The binder covers a stretch of helices and adjoining loops on the surface of hydrogenase maturation protease from Terasakiella. Like most protein surfaces, this one mixes hydrophobic, polar and charged side chains. Every structure and binding outcome described here is a computational prediction, and none comes from an assay.

Target sequence: MHKNAHTHIICFGNPLHGDDGFGTAVFKALSQQDLGTDVKLMDGGTSSLSALNLFEGCEQAIVVDALKDDTGTVGLSWHSAEHFKAQTHAGEISSHGLGVGAILQGLDILAEDQKVVEDIKVLTCTVASPKTFKMELSAEVGAKVDEAVGLILDHVSQGGSL

Starting minibinder: GLSEEEIERLRRAVEEASRAGGRPKTREERRRFLRENPEILEEMIRLLRAEGVSEEELRELPESGINLIAVILILRRQREAERRAQ

Predicted starting complex, target first:
């Protein structure tokens, strides 16, 4: 099936860096769901330039990523794309290379030459600074994965019913 | 600076080469544009290499159909942000 899906769910993460693997865990959990033909689940990886192509062809994009928080508080939050782009100058909003904020700013550049999705929401889980080279989520962040799946599916369902 | 002028010259070259057909707006159109304008592609590759793009990516990015000028601009913004963090 090569028909464009209405919604792209794009999960970013590094599964080798502890809680930076949050988005990867959400990807894996969503891959076990029947999302139907209107939703395409996509692996954004760790911050490649080709991730810009993942936003092509959809009417709605949901981005999933970890967000570093040195206070140690773990929690899920929705963000607008404008909020996230404003934070790209902080340098540590994303624990992954290029950063989701920079990717979203790249979409503004692309909009000069092509149609780009305007309905973008970012779901983050705040995480502590992970130790290098850890392949598991902490128990607290791991407990947020199923909750995140539920939030994402509710969001997609509400958009579809309206 | 000098690299900003290079990007502006590149944008103008793309617009001039696209005038009769319109700007390439799809991945396939961008791929075709680059095949038809190898001198423009060569300049884009030079700028990408200057931004630190690996030789493997330099072979792959044009074929992906991604907007290469946008990629150059994103990389420069990222490097500026890294400098300010130092």
């Amino acid at each position: 099936m090569h028909k464009n899906a209405h919604t792209h769910i794009i999960c970013f993460g590094n599964p080798l860096h502890g809680d930076d693997g949050f988005g990867t865990a959400v990807f894996k959990a969503l891959s076990q769901q029947d999302l139907g033909t209107d939703v395409k689940l996509m692996d954004g990886g760790t911050s490649s330039l080709s991730a810009l192509n993942l936003f092509e062809g959809c009417e709605q994009a949901i981005v999933v990523d970890a967000l570093k928080d040195d206070t140690g508080t773990v929690g899920l939050s929705w963000h607008s794309a404008e909020h996230f782009k404003a934070q790209t100058h902080a340098g540590e909003i994303s624990s992954h290379g290029l950063g989701v904020g920079a990717i979203l700013q790249g979409l503004d550049i692309l909009a000069e030459d092509q149609k780009v999705v305007e309905d973008i929401k970012v779901l983050t889980c705040t995480v502590a600074s992970p130790k290098t080279f850890k392949m598991e989520l902490s128990a607290e962040v791991g407990a947020k994965v199923d909750e995140a799946v539920g939030l994402i599916l509710d969001h997609v369902s509400q958009g579809g019913s309206l | 600076g000098l690299s900003e002028e290079e990007i502006e010259r590149l944008r103008r070259a793309v617009e001039e080469a696209s005038r009769a057909g319109g700007r390439p707006k799809t991945r396939e159109e961008r791929r075709r544009f680059l095949r038809e304008n190898p001198e423009i592609l060569e300049e884009m590759i030079r700028l990408l290499r200057a931004e630190g793009v690996s030789e493997e990516e330099l072979r792959e990015l044009p074929e992906s159909g991604i907007n290469l000028i946008a990629v150059i601009l994103i990389l420069r913004r990222q490097r500026e942000a890294e400098r300010r963090a130092q």

The starting sequence, which has no reliably modelled position on the target, is the first working design. Each variant adds mutations to the working design and is compared with it. Mutations always refer to binder residues.

Here is the call for K25F, I66Q and V71M: predicted binding is down. Two loop residues change, a lysine becoming aromatic and an isoleucine polar, while a valine in helix 5 becomes a longer methionine. Neither sequence docks convincingly, so there are no contacts to explain the drop.

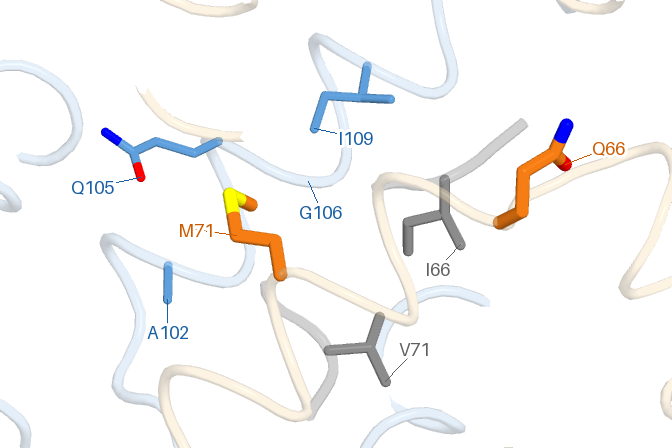
I66Q and V71M near target A102, Q105, G106 and I109, with the old binder laid onto the new pose, old side chains gray, new ones orange and target residues blue. Here and below, any dashes link polar atoms that lie close in one sampled model; a bond that most other predictions lack is treated as absent in the text.

The variant with S18R, A50I and Q78F is scored against the working design, and its predicted binding is judged worse. It adds a positive charge to helix 1 and hydrophobic bulk to helices 3 and 5. The binder's placement remains uncertain, and the result says little about any one mutation.

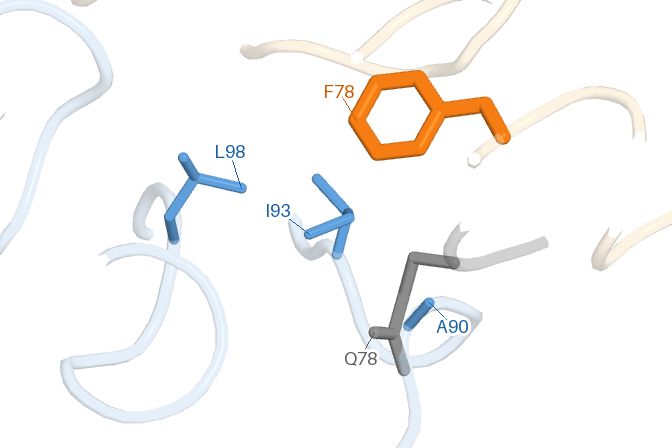
Q78F near target A90, I93 and L98, with the old binder laid onto the new pose.

The computed outcome of R30Q, N67Y and I74H is a loss of binding. Helix 2 gives up a charge, a loop gains an aromatic ring, and helix 5 trades a hydrophobic side chain for a more polar one. Again, no dependable interface emerges to show why.

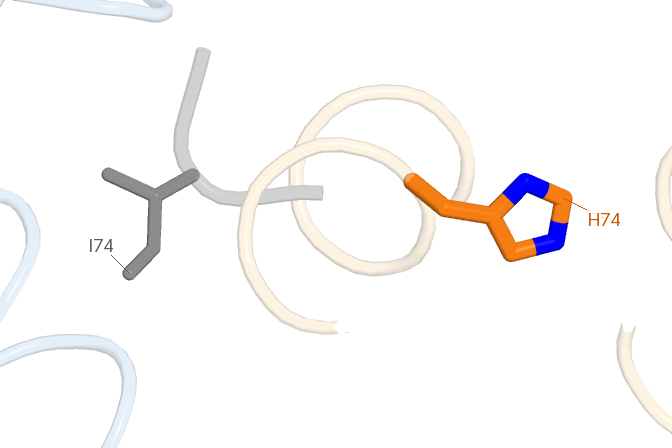
I74H, with the old binder laid onto the new pose and no target residue close enough to draw.

Carrying I66R, L75N and R84M, the binder forms a weaker modelled interaction than the working design does. Hydrophobic residues in a loop and in helix 5 turn charged or polar, while an arginine near the chain's end becomes methionine. Less hydrophobic surface could matter, but without a settled pose that is a guess.

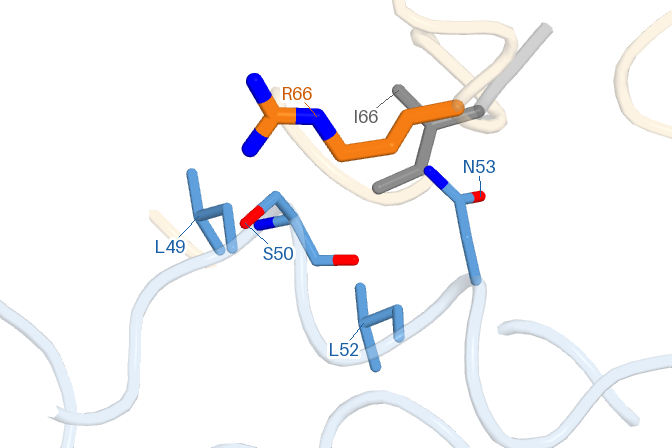
I66R near target L49, S50, L52 and N53.

Following P24A, Q78D and R84K, predicted affinity decreases. A loop loses a rigid proline, and helix 5 gains an acid and exchanges one basic residue for another. The docking is still too uncertain to interpret, and the starting sequence remains the working design.

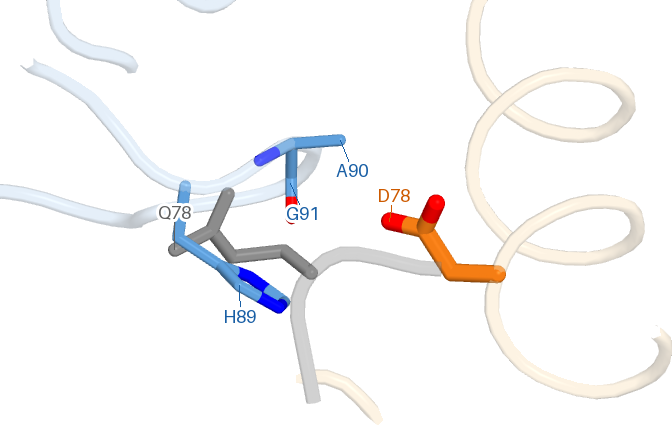
Q78D near target H89, A90 and G91, with the old binder laid onto the new pose.

Here is the call for S18R, N67S and Q78F: predicted binding is sharply up. The binder now has a well-defined position. In helix 1, R18 forms a salt bridge with target D113. The loop residue S67 nestles against that same aspartate, hydrogen bonds to it, and makes a backbone hydrogen bond with target Q114. In helix 5, F78 rests on target L98 and A102, a hydrophobic patch suited to an aromatic ring.

S18R and Q78F appeared earlier alongside A50I and fared worse, so N67S may be needed, A50I may be harmful, or both. All three mutations pass into the new working design.

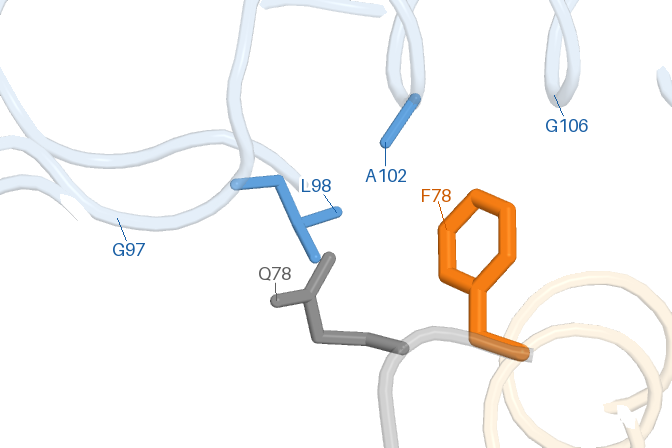
Q78F near target G97, L98, A102 and G106.

When the variant with E4D, E51L and A81L is scored against this working design, its predicted binding is judged equivalent. Positions 4 and 51, in helices 1 and 3, have no lasting contact with the target before or after. L81 in helix 5 gains a contact with target A90, while binder R27 loses a hydrogen bond to the backbone of target E56. An added contact need not bring a net gain, and these mutations are left behind.

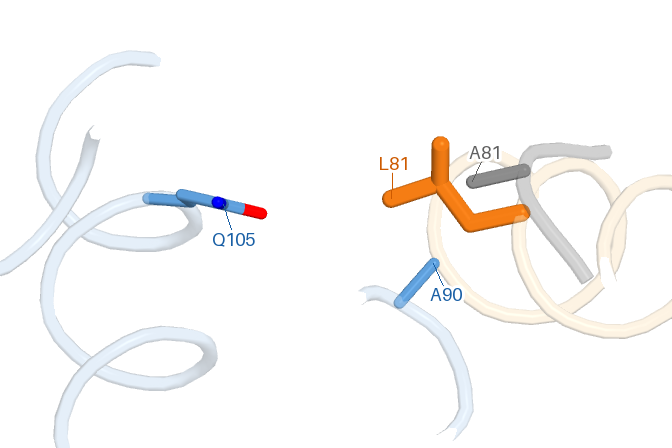
A81L near target A90 and Q105.

The computed outcome of R30D, S67P and A70S is a large loss of binding. The binder no longer holds a clear pose. R30 in helix 2 had paired with target E56 and leaned on Q114, and an aspartate would be expected to repel that glutamate. Proline at 67 has neither serine's hydroxyl nor a backbone NH to donate a hydrogen bond. A70 in helix 5 had touched target L110. The first two mutations look the most disruptive, though none is tested alone.

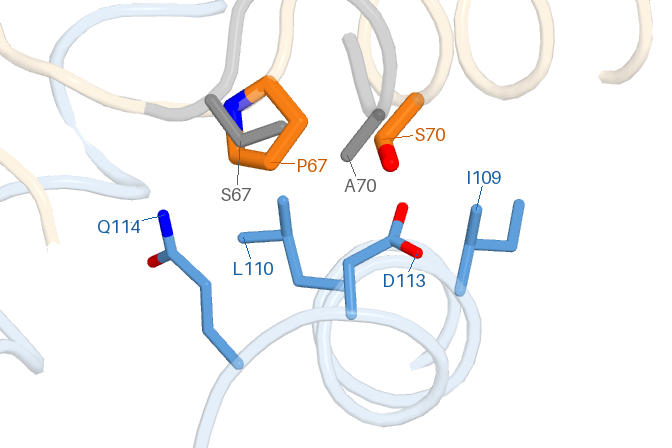
S67P and A70S near target I109, L110, D113 and Q114.

Carrying I66L, R77V and F78K, the binder forms a far weaker modelled interaction, and its placement becomes unreliable. The loop residue I66 had fitted against target L52, N53 and L110, while R77 in helix 5 lay along target I109. Leucine changes the first contact's shape and valine shortens the second. F78K puts a charge where a ring met target L98 and A102, a plausible cause that cannot be separated from the others.

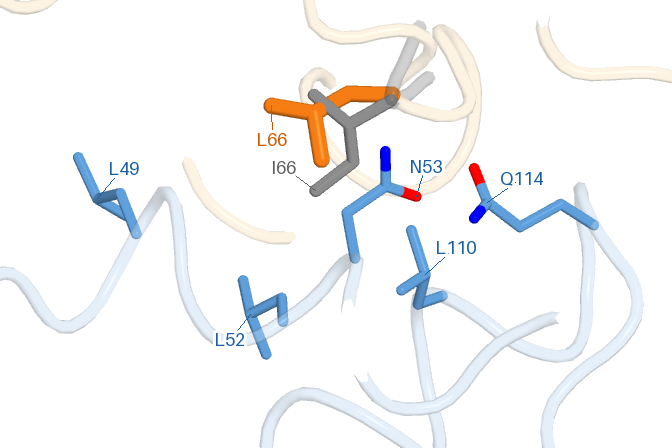
I66L near target L49, L52, N53, L110 and Q114, with the variant laid onto the earlier design's pose.

Following R30F, E57M and L61V, predicted affinity decreases steeply. Phenylalanine cannot keep R30's salt bridge with target E56 and only grazes Q114. In helix 4, M57 still contacts target L49 but loses the glutamate's hydrogen bond to target S47, and the shorter V61 scarcely reaches L49. The binder shifts, and new hydrogen bonds from its K25 and R27 apparently fail to make up the difference.

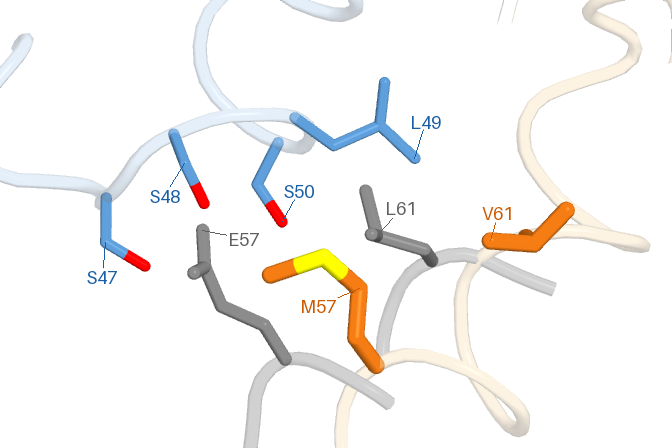
E57M and L61V near target S47, S48, L49 and S50.

Here is the call for R27P, P62V and R77Y: predicted binding is up. In helix 2, R27 had made a salt bridge with target E56 and hydrogen bonds to the backbone of N53 and E56, whereas proline simply sits against E56. Position 62 in helix 4 has no steady contact either way. Y77 keeps the contact with target I109, now offering a broad ring to that hydrophobic side chain. Binder S64 replaces I66 against target N53.

The contacts alone do not explain the gain. A better fit at 77 or the relocated proline might contribute. This variant becomes the working design.

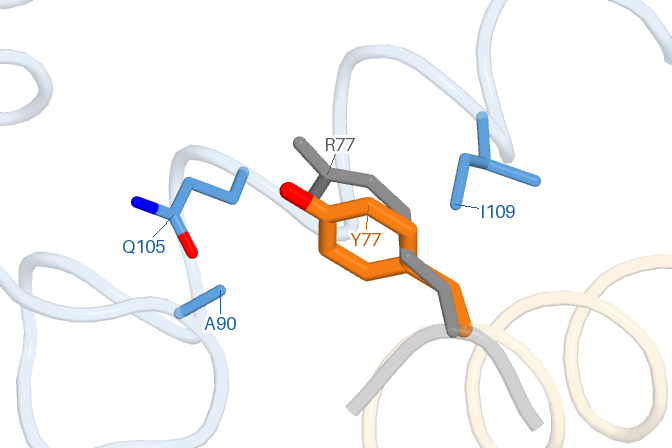
R77Y near target A90, Q105 and I109.

The variant with R30M, S64G and Y77F is scored next, and its predicted binding is judged worse. Methionine loses R30's salt bridge with target E56 and its hydrogen bond to Q114. Glycine in helix 4 all but lets go of target N53. F77 retains target I109 and adds Q105, while binder E60 makes new contacts and binder E57 and I66 lose hold of target L49 and L52, respectively. Since the ring stays engaged, positions 30 and 64 seem the likelier causes.

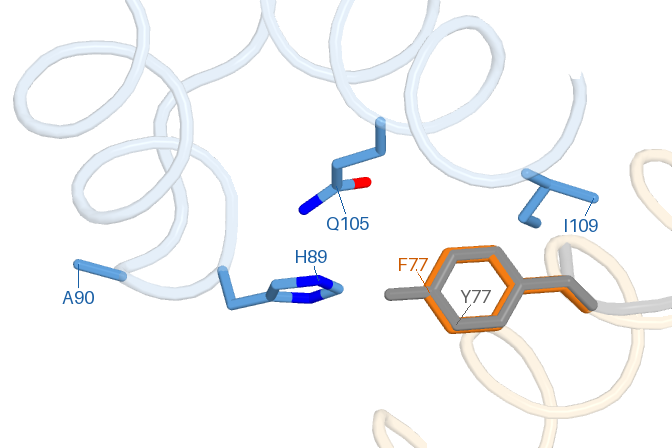
Y77F near target H89, A90, Q105 and I109.

The computed outcome of R23P, R30M and A70S is a large loss of binding. No trustworthy pose remains. The loop residue R23 had formed a salt bridge with target D113, so this variant removes arginine partners from both D113 and E56, besides making the contact with target L110 more polar. The previous variant stayed docked with R30M, which suggests that losing both arginines is especially costly, though A70S may contribute.

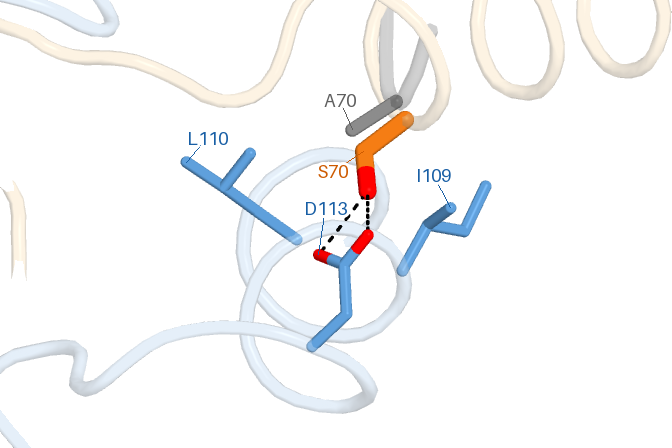
A70S near target I109, L110 and D113.

Carrying E57D, E60D and A70S, the binder forms a modelled interaction that roughly matches the working design's. The shorter acids in helix 4 give up hydrogen bonds to the backbone of target L49 and to S50, and only brush the target's serines. S70 keeps the contact with target L110. Those hydrogen bonds therefore seem dispensable, and A70S is unlikely to explain the earlier large losses by itself. The working design is unchanged.

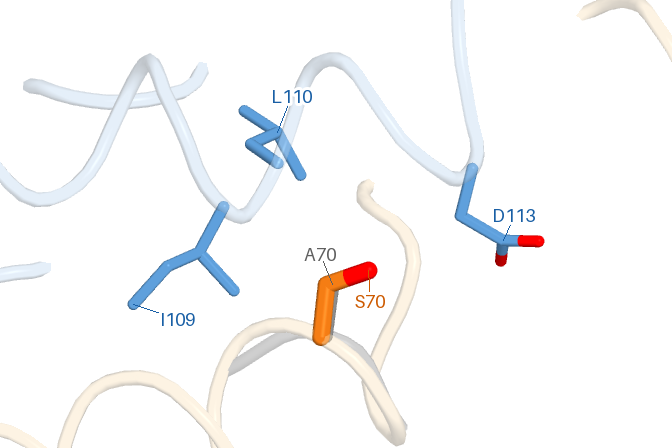
A70S near target I109, L110 and D113.

Following E57Q, E60L and L75E, predicted affinity decreases sharply. The binder loses its defined position. Helix 4 sheds two negative charges, and in helix 5 an acid replaces the leucine that lay against target L49. Because the hydrogen bonds at 57 and 60 appeared expendable, a charge facing that hydrophobic residue is the leading suspect, although the lost acids could matter too.

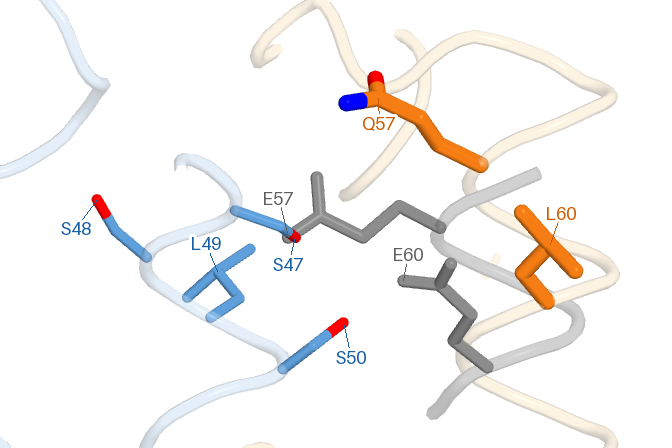
E57Q and E60L near target S47, S48, L49 and S50, with the variant laid onto the earlier design's pose.

Here is the call for R19K, E57D and Y77A: predicted binding is down. Position 19 in helix 1 stays clear of steady contact. D57 leaves target L49 and hydrogen bonds to target S95, and binder contacts around target N53 rearrange. A77 hardly reaches target I109. Since E57D was tolerated in another combination, the missing ring is the most plausible cause.

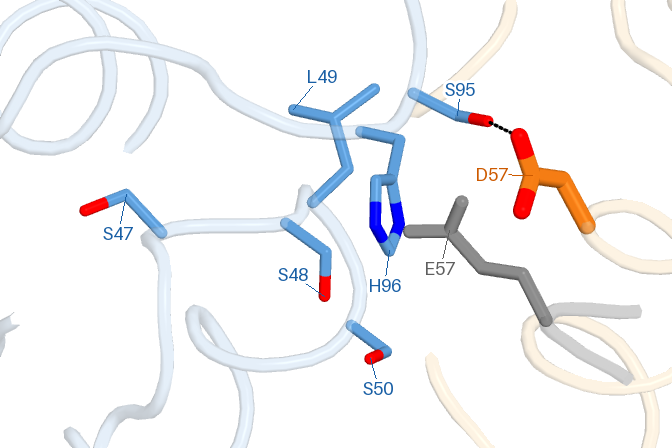
E57D near target S47, S48, L49, S50, S95 and H96.

The best design overall carries S18R, N67S and Q78F, followed by R27P, P62V and R77Y. It is predicted to bind far better than the start, with a confidently modelled interface.

Final sequence: GLSEEEIERLRRAVEEARRAGGRPKTPEERRRFLRENPEILEEMIRLLRAEGVSEEELRELVESGISLIAVILILRYFREAERRAQ

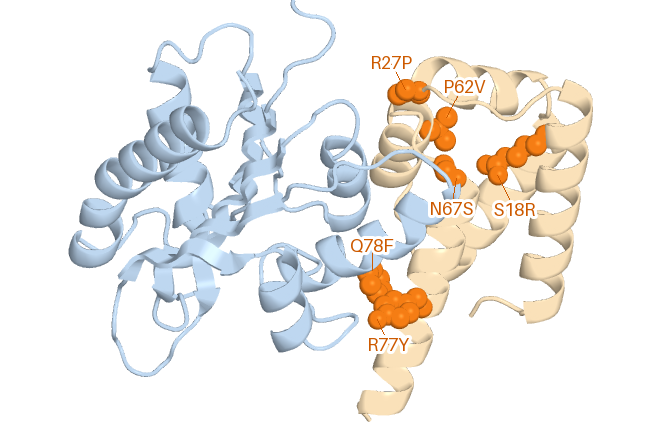
The whole final complex, with the target pale blue, the binder pale orange and side chains that differ from the start as orange spheres.

The predictions favor a binder that covers this target's hydrophobic residues and pairs its nearby acids with arginines. Binder F78 supplies a ring for target L98 and A102, and a large side chain at 77, here tyrosine, lies on target I109. Binder L61 and L75 meet target L49, I66 meets target L52 and L110, and I74 meets target G106 and I109. Position 70, facing target L110, accepts a small alanine or serine.

Among the polar contacts, the models favor binder R18 and R23 for target D113, a serine at 67 to hydrogen bond with D113 and Q114, and R30 for target E56 and Q114. Every variant that replaces R30 fares worse, whereas the salt bridge from 27 can be spared and the acids at 57 and 60 can be shortened. Because mutations came in groups, these preferences are inferences. They argue against charges at 75 or 78, smaller side chains at 61 or 77, proline at 23 or 67, and leaving the target's two acids without their arginine partners.